The target was the gamma-butyrobetaine hydroxylase-like N-terminal domain-containing protein from Verrucomicrobiota.

Target sequence: MQPSNIQVIGEELAIKWDDGGESFVRLAKLRKACPCAGCKGETDVMGNVYKGPERPYSPSSFQVHSLEFVGGYAVKPVWEDGHSTGLFAFDYLRAVADSPGDE

Starting nanobody, numbered sequentially: QVQLQESGGGLVQPGGSLRLSCAASGSISSILLMGWYRQVPGKERELVATIYSNGYAAFADSARGRFTISRGNAKNTVYLQMNNLKPEDTAVYYCWSVFEDDESEPTWGQGTQVTVSS

Co-folded model of the target and the binder:
């Protein structure tokens, strides 16, 4: 499956999937799930132990400037703090959206 | 120029297992992610599984719980272990990967046929 539409609504990413499903993912959760090398040793998305050094996040780290669809396989958020290195392949994006504990 | 070569496809009975391999060769930048798509004749390719260079993996709903994906770092190789195969898993399986120097253009393998039939 793949997204047919993705929008930022308030503090969430709203995803419509081509199978008819819908997901809502908090932007903070999405940012903490970023799969890029720069993010991996720093934070726990949910259910992982948060033991890393203090992060240089700012309020703009959790605001999305734009979303880029990449190569037909992924979406790449461009964050307002300038971070743009996270490629969320669609199966990973779905897994993040479905993961528990993101209240 | 990078090339991807799949192997390990074949004919298997329902409930059986197969292990697909994909090896990357050539001189290239760092691999960002690798994975597997599959294509049933007359349908579009669908994503099956993805693994990032840091070991994060994800699966399509149809594969979750039955398939696992892993890397062989020394050989630029990815493996798809497919267990409890069903007739609906019959497809051509394509290895694919994305490299640091061109995120918008995945590299594709030639494909390997998997047939699950009684």
């Amino acid at each position: 499956m793949q997204p047919s539409n993705i929008q930022v609504i308030g503090e969430e990413l709203a995803i419509k999937w081509d199978d008819g499903g819908e997901s809502f993912v908090r932007l903070a959760k999405l940012r903490k799930a970023c799969p890029c090398a720069g993010c991996k040793g720093e934070t726990d998305v949910m259910g992982n132990v948060y033991k890393g050094p203090e992060r240089p996040y700012s309020p703009s780290s959790f605001q999305v400037h734009s979303l880029e669809f990449v190569g037909g396989y992924a979406v790449k958020p461009v964050w307002e703090d300038g971070h743009s290195t996270g490629l969320f392949a669609f199966d990973y994006l779905r897994a993040v959206a479905d993961s528990p504990g993101d209240e | 120029q990078v090339q991807l070569q799949e192997s390990g496809g074949g004919l298997v009975q329902p409930g059986g297992s197969l292990r697909l391999s994909c090896a990357a060769s050539g001189s290239i930048s760092s691999i960002l992610l690798m994975g597997w798509y599959r294509q049933v004749p007359g349908k579009e390719r669908e994503l099956v599984a993805t693994i990032y260079s840091n070991g994060y993996a994800a699966f399509a709903d149809s594969a979750r719980g039955r398939f696992t994906i892993s890397r062989g770092n020394a050989k630029n190789t990815v493996y798809l272990q497919m267990n409890n195969l069903k007739p609906e898993d019959t497809a051509v399986y394509y290895c694919w990967s994305v490299f640091e120097d061109d995120e918008s253009e995945p590299t594709w393998g030639q494909g390997t046929q998997v047939t699950v039939s009684s």

None of these binders was made or tested; all structures and binding effects are computed predictions.

The first candidate put aspartate in place of the binder's Asn54 and proline in place of Glu103. This form was predicted to grip the target far less tightly than the starting parent. Asn54, in CDR2, had hydrogen-bonded to the backbone of target Pro35. Glu103, in CDR3, had formed a salt bridge with target Lys76, rested against Leu87 and hydrogen-bonded through its backbone to Tyr73. Proline lacks both the charge and a backbone NH, which may explain why no reliable binding pose emerged.

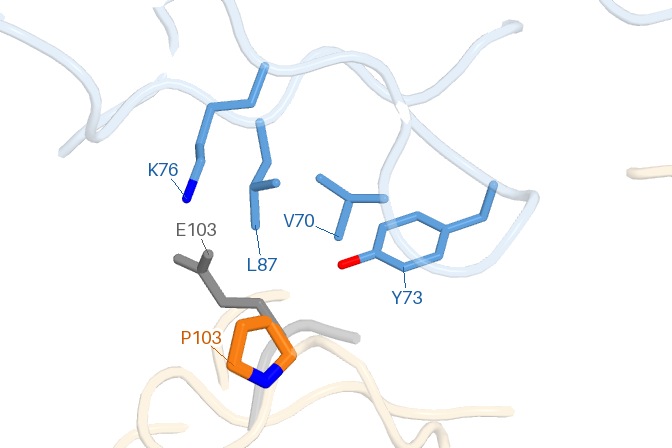
Proline in place of Glu103, overlaid on the parent's pose near Tyr73, Lys76 and Leu87, with the old side chain gray, the new orange and target residues blue. In every panel, a dashed line is a polar contact in that particular model; a bond that most other predictions lack is treated as absent in the text.

With proline in place of Ala58 and leucine in place of Glu103, predicted binding was severely impaired. The model could not place the binder with confidence. Leucine cannot pair with target Lys76, and proline may have distorted CDR2 where Ala58 had touched the target's helical Asp91 and Tyr92.

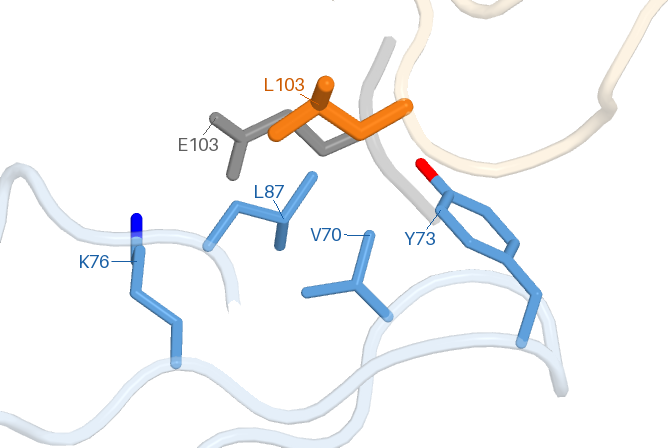
Leucine in place of Glu103, with target Tyr73, Lys76 and Leu87.

Next came methionine in place of Trp96 and leucine in place of Pro106, both in CDR3. Relative to the parent, they strengthened the predicted association. Both original residues had leaned on target Tyr73. Met96 made no lasting contact, but Leu106 kept Tyr73 and also reached Gly71. Its longer nonpolar side chain plausibly covered this patch better, although the mutations' effects were not separated. This candidate became the parent.

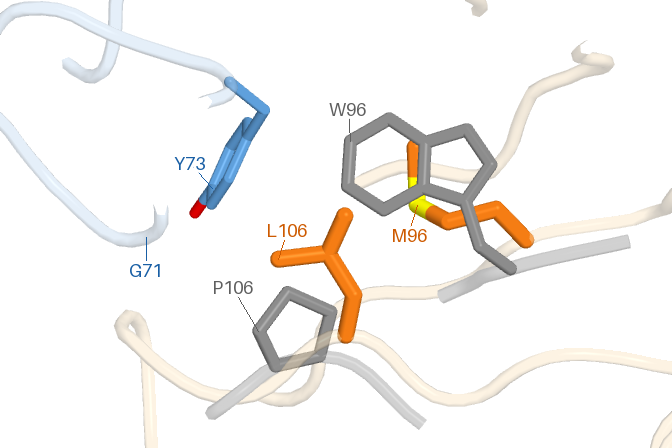
Leucine in place of Pro106 and methionine in place of Trp96, with target Gly71 and Tyr73.

Following the introduction of isoleucine in place of Leu33 and lysine in place of Phe59, the modelled complex was more stable. In CDR1, Leu33 had packed against target Tyr73, whereas Ile33 only grazed Tyr73 and Leu87. Lys59, like the phenylalanine, hardly reached target Asp91, while the binder's Thr50 now packed against that aspartate. These small shifts did not clearly explain the gain. Both mutations were carried forward.

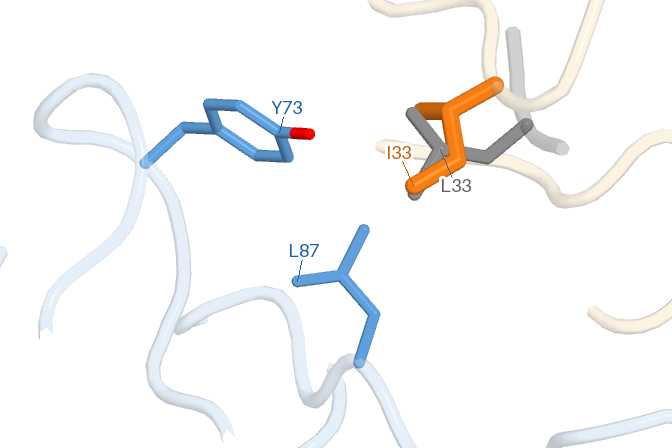
Isoleucine in place of Leu33, with target Tyr73 and Leu87.

In the candidate with tryptophan in place of Tyr52 and phenylalanine in place of Glu103, the predicted bond with the target was much weaker than in the parent. No convincing pose was found. Tyr52, in CDR2, had lain against target Pro35 and Tyr92 and hydrogen-bonded to the backbone of Leu87 and Ala89. Tryptophan probably could not reproduce that geometry, and phenylalanine offered target Lys76 no opposite charge.

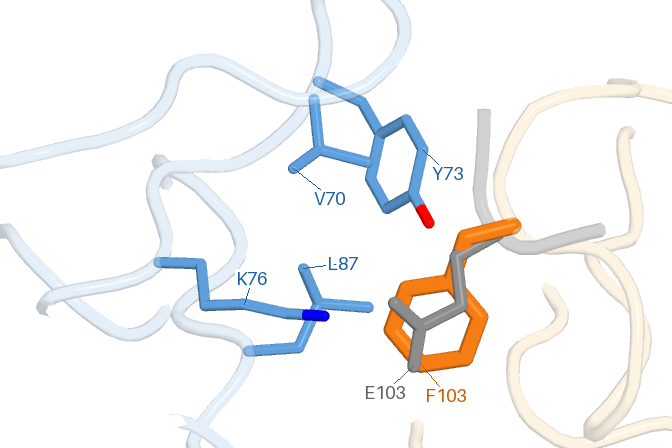
Phenylalanine in place of Glu103, overlaid on the parent's pose near target Tyr73, Lys76 and Leu87.

Serine in place of Thr50, with isoleucine in place of Leu106, was likely a major setback. Thr50 had packed against target Ala89 and Asp91 and hydrogen-bonded to Asp91 through both side chain and backbone. Serine kept the hydroxyl but held no steady contact, suggesting that threonine's methyl helped seat it. Ile106 lost target Gly71, and the binder's Tyr52 lost Ala89 and Tyr92. New hydrogen bonds elsewhere did not compensate, and binder Glu44 came near the like-charged target Asp18.

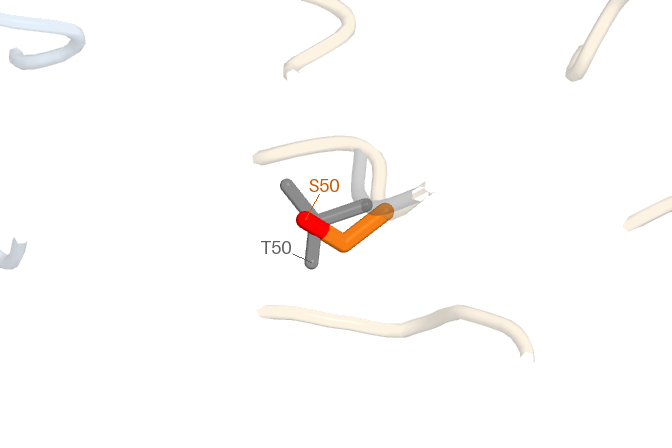
Serine in place of Thr50, with the parent overlaid on the new pose and no target residue close enough to draw.

The form with tyrosine in place of Thr50 and methionine in place of Glu103 was expected to hold the target far less tightly. Its pose was uncertain. A large ring may not fit where threonine met target Ala89 and Asp91, and methionine cannot form the salt bridge to Lys76.

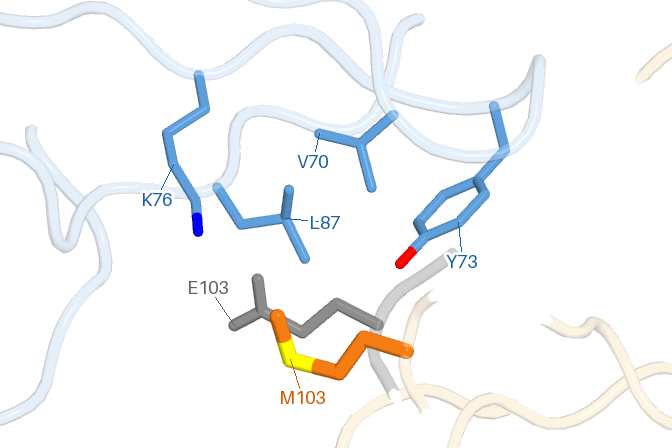
Methionine in place of Glu103, overlaid on the parent's pose near target Tyr73, Lys76 and Leu87.

Another candidate had leucine in place of Ile33 and aspartate in place of Tyr52. Its computed binding was badly impaired, with no dependable pose. Leucine at 33 had been tolerated earlier, so suspicion fell on Asp52, which would put a short, charged side chain where a ring had met target Pro35 and Tyr92.

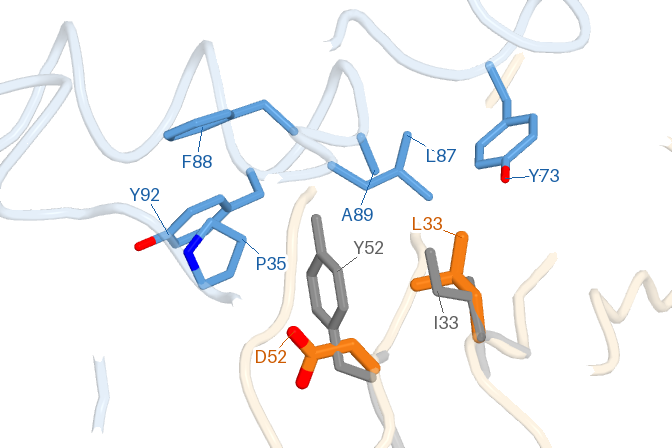
Aspartate in place of Tyr52 and leucine in place of Ile33, overlaid on the parent's pose near target Pro35, Tyr73, Leu87 and Tyr92.

Glycine in place of Ser104 and glutamate in place of Leu106 greatly weakened the predicted association relative to the parent. The binder found no settled position. Ser104 had only brushed target Val70 and Gly71, but glycine may have loosened CDR3, while glutamate brought charge to leucine's nonpolar contact with Gly71 and Tyr73.

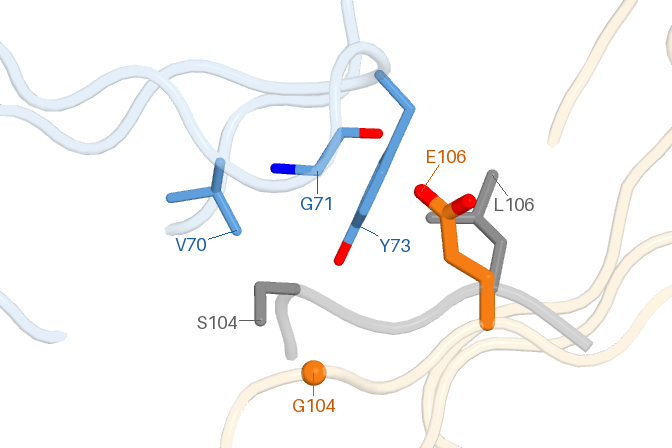
Glutamate in place of Leu106 and glycine in place of Ser104, overlaid on the parent's pose near target Val70, Gly71 and Tyr73.

Once histidine stood in place of Ala58 and methionine in place of Glu103, the complex was computed to be much less stable. No trustworthy pose resulted. Histidine may have crowded target Tyr92, against which the small alanine had sat, and target Lys76 was again denied its acidic partner.

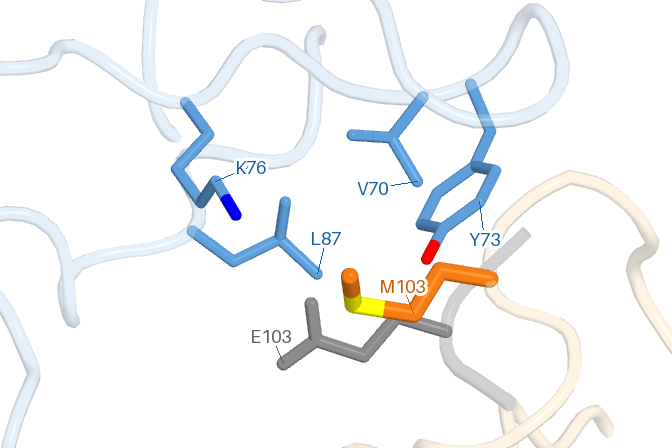
Methionine in place of Glu103, with target Tyr73, Lys76 and Leu87.

With glutamine in place of Ile33 and glycine in place of Ala58, the modelled bond was far weaker than the parent's. The binder's placement was unresolved. Glutamine introduced a polar group near target Tyr73 and Leu87, and glycine removed the methyl that had touched Tyr92. Such modest contacts did not fully account for so large a loss.

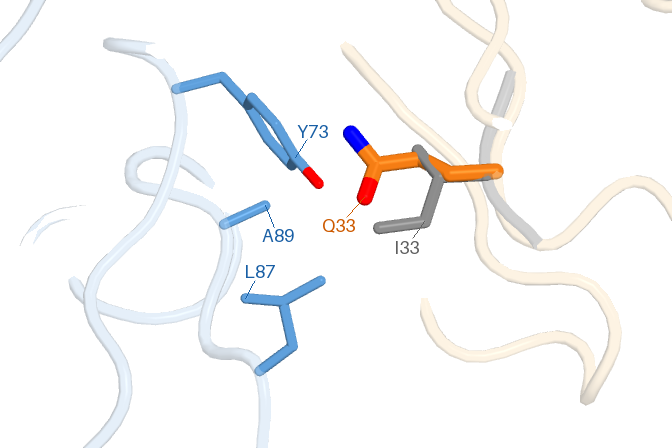
Glutamine in place of Ile33, overlaid on the parent's pose near target Tyr73, Leu87 and Ala89.

Phenylalanine in place of Tyr52, with tryptophan in place of Tyr56, was predicted to be a serious setback. Neither new ring could be located reliably on the target. Phenylalanine lacks the hydroxyl needed to bond to the backbone of target Leu87 and Ala89. Tryptophan may also have disturbed the site where Tyr56 had packed against target Pro35, Lys40 and Tyr92 and hydrogen-bonded to Tyr92.

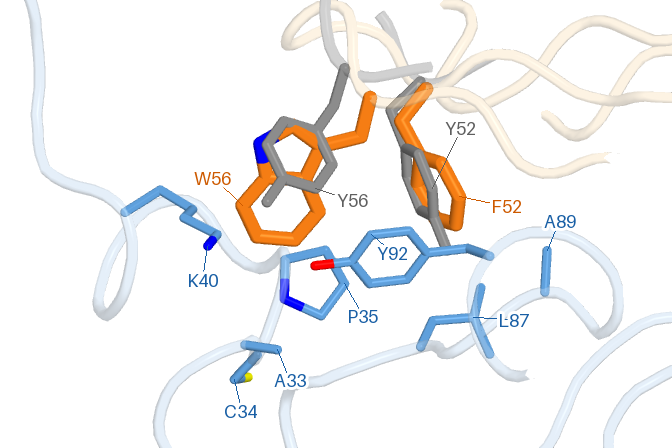
Tryptophan in place of Tyr56 and phenylalanine in place of Tyr52, overlaid on the parent's pose near target Pro35, Lys40, Leu87 and Tyr92.

The form with alanine in place of Gly55 and glutamate in place of Ser104 was predicted to grip the target more tightly. Position 55, in CDR2, made no persistent contact before or after. Where serine had only skimmed the target, Glu104 packed against Val70 and hydrogen-bonded to the backbone of Gly71. Its greater reach was a plausible cause, though alanine might also have steadied CDR2. This candidate became the parent.

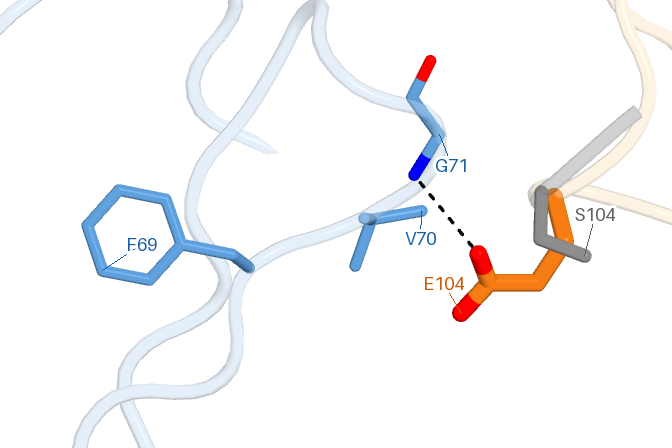
Glutamate in place of Ser104, with target Phe69, Val70 and Gly71.

For the candidate with tryptophan in place of Leu32 and arginine in place of Thr50, expected binding was sharply impaired. No credible pose appeared. Leu32, in CDR1, had scarcely met target Leu87. Arginine might seem a natural partner for target Asp91, but was probably too long for threonine's close fit.

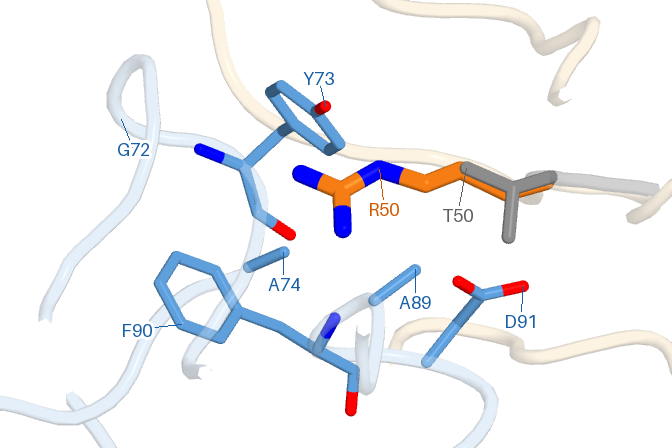
Arginine in place of Thr50, overlaid on the parent's pose near target Tyr73, Ala89 and Asp91.

Relative to the parent, phenylalanine in place of Tyr52 and asparagine in place of Leu106 markedly weakened the computed association. The arrangement of the complex was left in doubt. The hydroxyl serving the backbone of target Leu87 and Ala89 was gone again, and polar asparagine was presumably a poor cover for Gly71 and Tyr73.

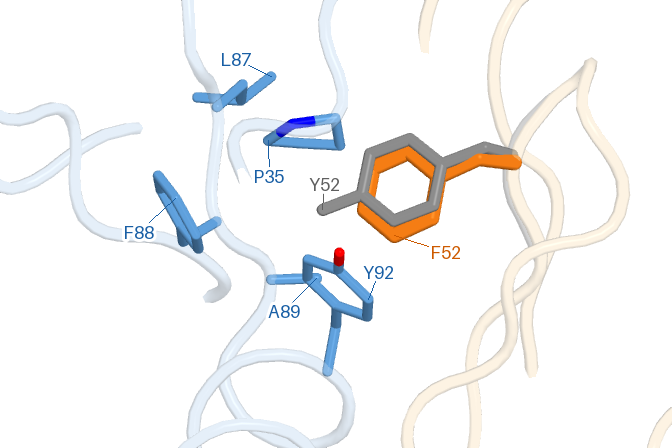
Phenylalanine in place of Tyr52, overlaid on the parent's pose near target Pro35, Leu87, Ala89 and Tyr92.

After threonine went in place of Leu32 and tryptophan in place of Tyr52, the predicted complex was far less stable. Thr32 lost the faint contact with target Leu87, although the binder's Ile33 now packed there. Trp52 touched target Pro35, Cys36 and Leu87 and kept the hydrogen bond to Leu87's backbone, but lost the Ala89 bond and the Tyr92 packing. Its ring NH apparently could not replace a hydroxyl, which can both donate and accept.

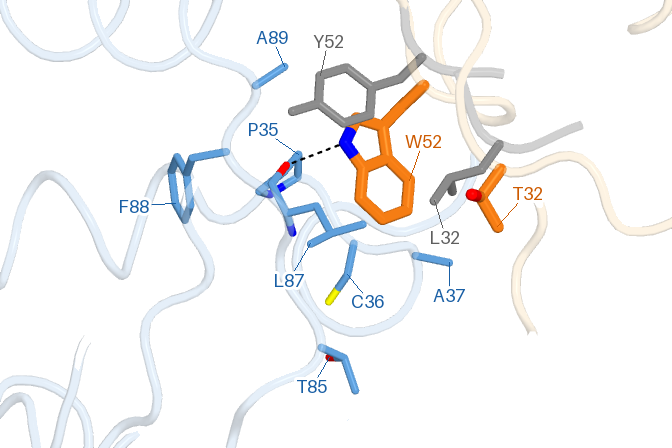
Tryptophan in place of Tyr52 and threonine in place of Leu32, with target Pro35, Cys36, Leu87 and Ala89.

In the candidate with glutamate in place of Thr50 and threonine in place of Leu106, the bond was expected to be much weaker than the parent's. Modelling gave no firm pose. Glutamate would probably repel target Asp91, and the shorter threonine may not have spanned Gly71 and Tyr73.

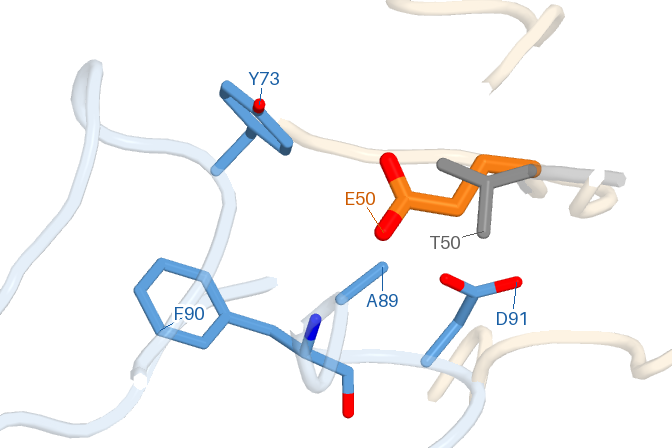
Glutamate in place of Thr50, overlaid on the parent's pose near target Ala89, Phe90 and Asp91.

Histidine in place of Thr50, with leucine in place of Glu103, was likely a large step backward. The binder could not be positioned with any certainty. Histidine probably fitted poorly beside target Asp91, and leucine removed the charge pairing with Lys76.

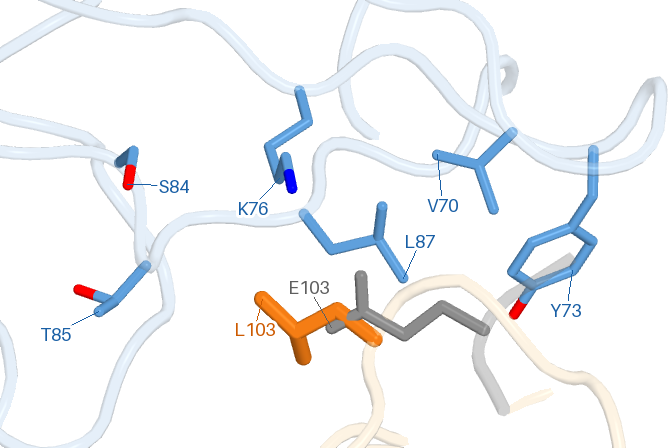
Leucine in place of Glu103, with target Tyr73, Lys76 and Leu87.

The form with isoleucine in place of both Tyr52 and Leu106 was modelled as gripping the target far less tightly. Ile52 retained only target Pro35, losing the backbone hydrogen bonds and the packing against Leu87 and Tyr92. Ile106 again kept Tyr73 but missed Gly71. New packing of the binder's Ile33 against Tyr73 did not make up the difference.

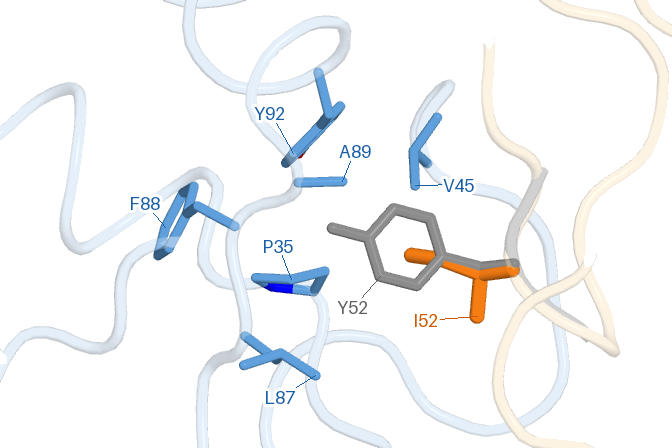
Isoleucine in place of Tyr52, with target Pro35, Leu87, Ala89 and Tyr92.

The best design overall was the candidate that introduced Ala55 and Glu104, having inherited Ile33, Lys59, Met96 and Leu106. It was predicted to bind far better than the starting nanobody, with a confidently modelled interface.

Final sequence: QVQLQESGGGLVQPGGSLRLSCAASGSISSILIMGWYRQVPGKERELVATIYSNAYAAKADSARGRFTISRGNAKNTVYLQMNNLKPEDTAVYYCMSVFEDDEEELTWGQGTQVTVSS

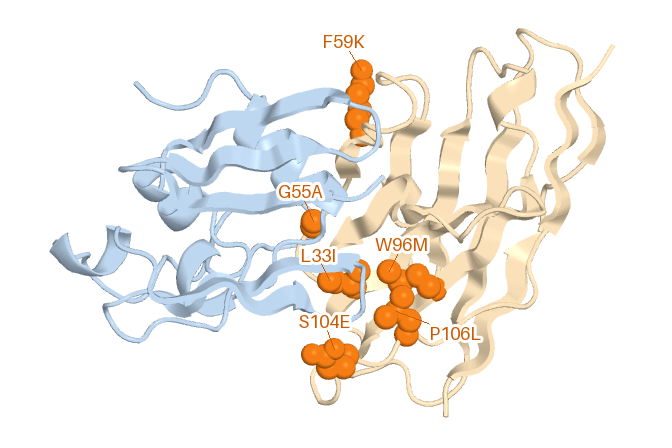
The final complex, with the target pale blue, the binder pale orange and the side chains that differ from the start as orange spheres.

The predictions favored a binder that held two neighboring regions of this target. In CDR2, they favored a small, branched, hydroxyl-bearing threonine at 50 against target Ala89 and Asp91. Position 52 called for tyrosine, with its ring among Pro35, Leu87 and Tyr92 and its hydroxyl at the backbone of Leu87 and Ala89. The binder's Asn54 added a hydrogen bond to the backbone of Pro35, while framework Leu47 and Asp61 met target Phe90 and Arg94, respectively.

In CDR3, the predictions favored an acidic residue at 103 facing target Lys76, a long polar glutamate at 104 reaching Val70 and Gly71, and nonpolar Val98 and Leu106 against Tyr73. They disfavored resizing or charging Thr50, removing Tyr52's ring or hydroxyl, making 103 nonpolar, replacing Ala58, and putting polar or beta-branched residues at 106. Because mutations always came in pairs, these preferences were inferences, best supported at 50, 52, 103 and 106, where the same result recurred with different partners.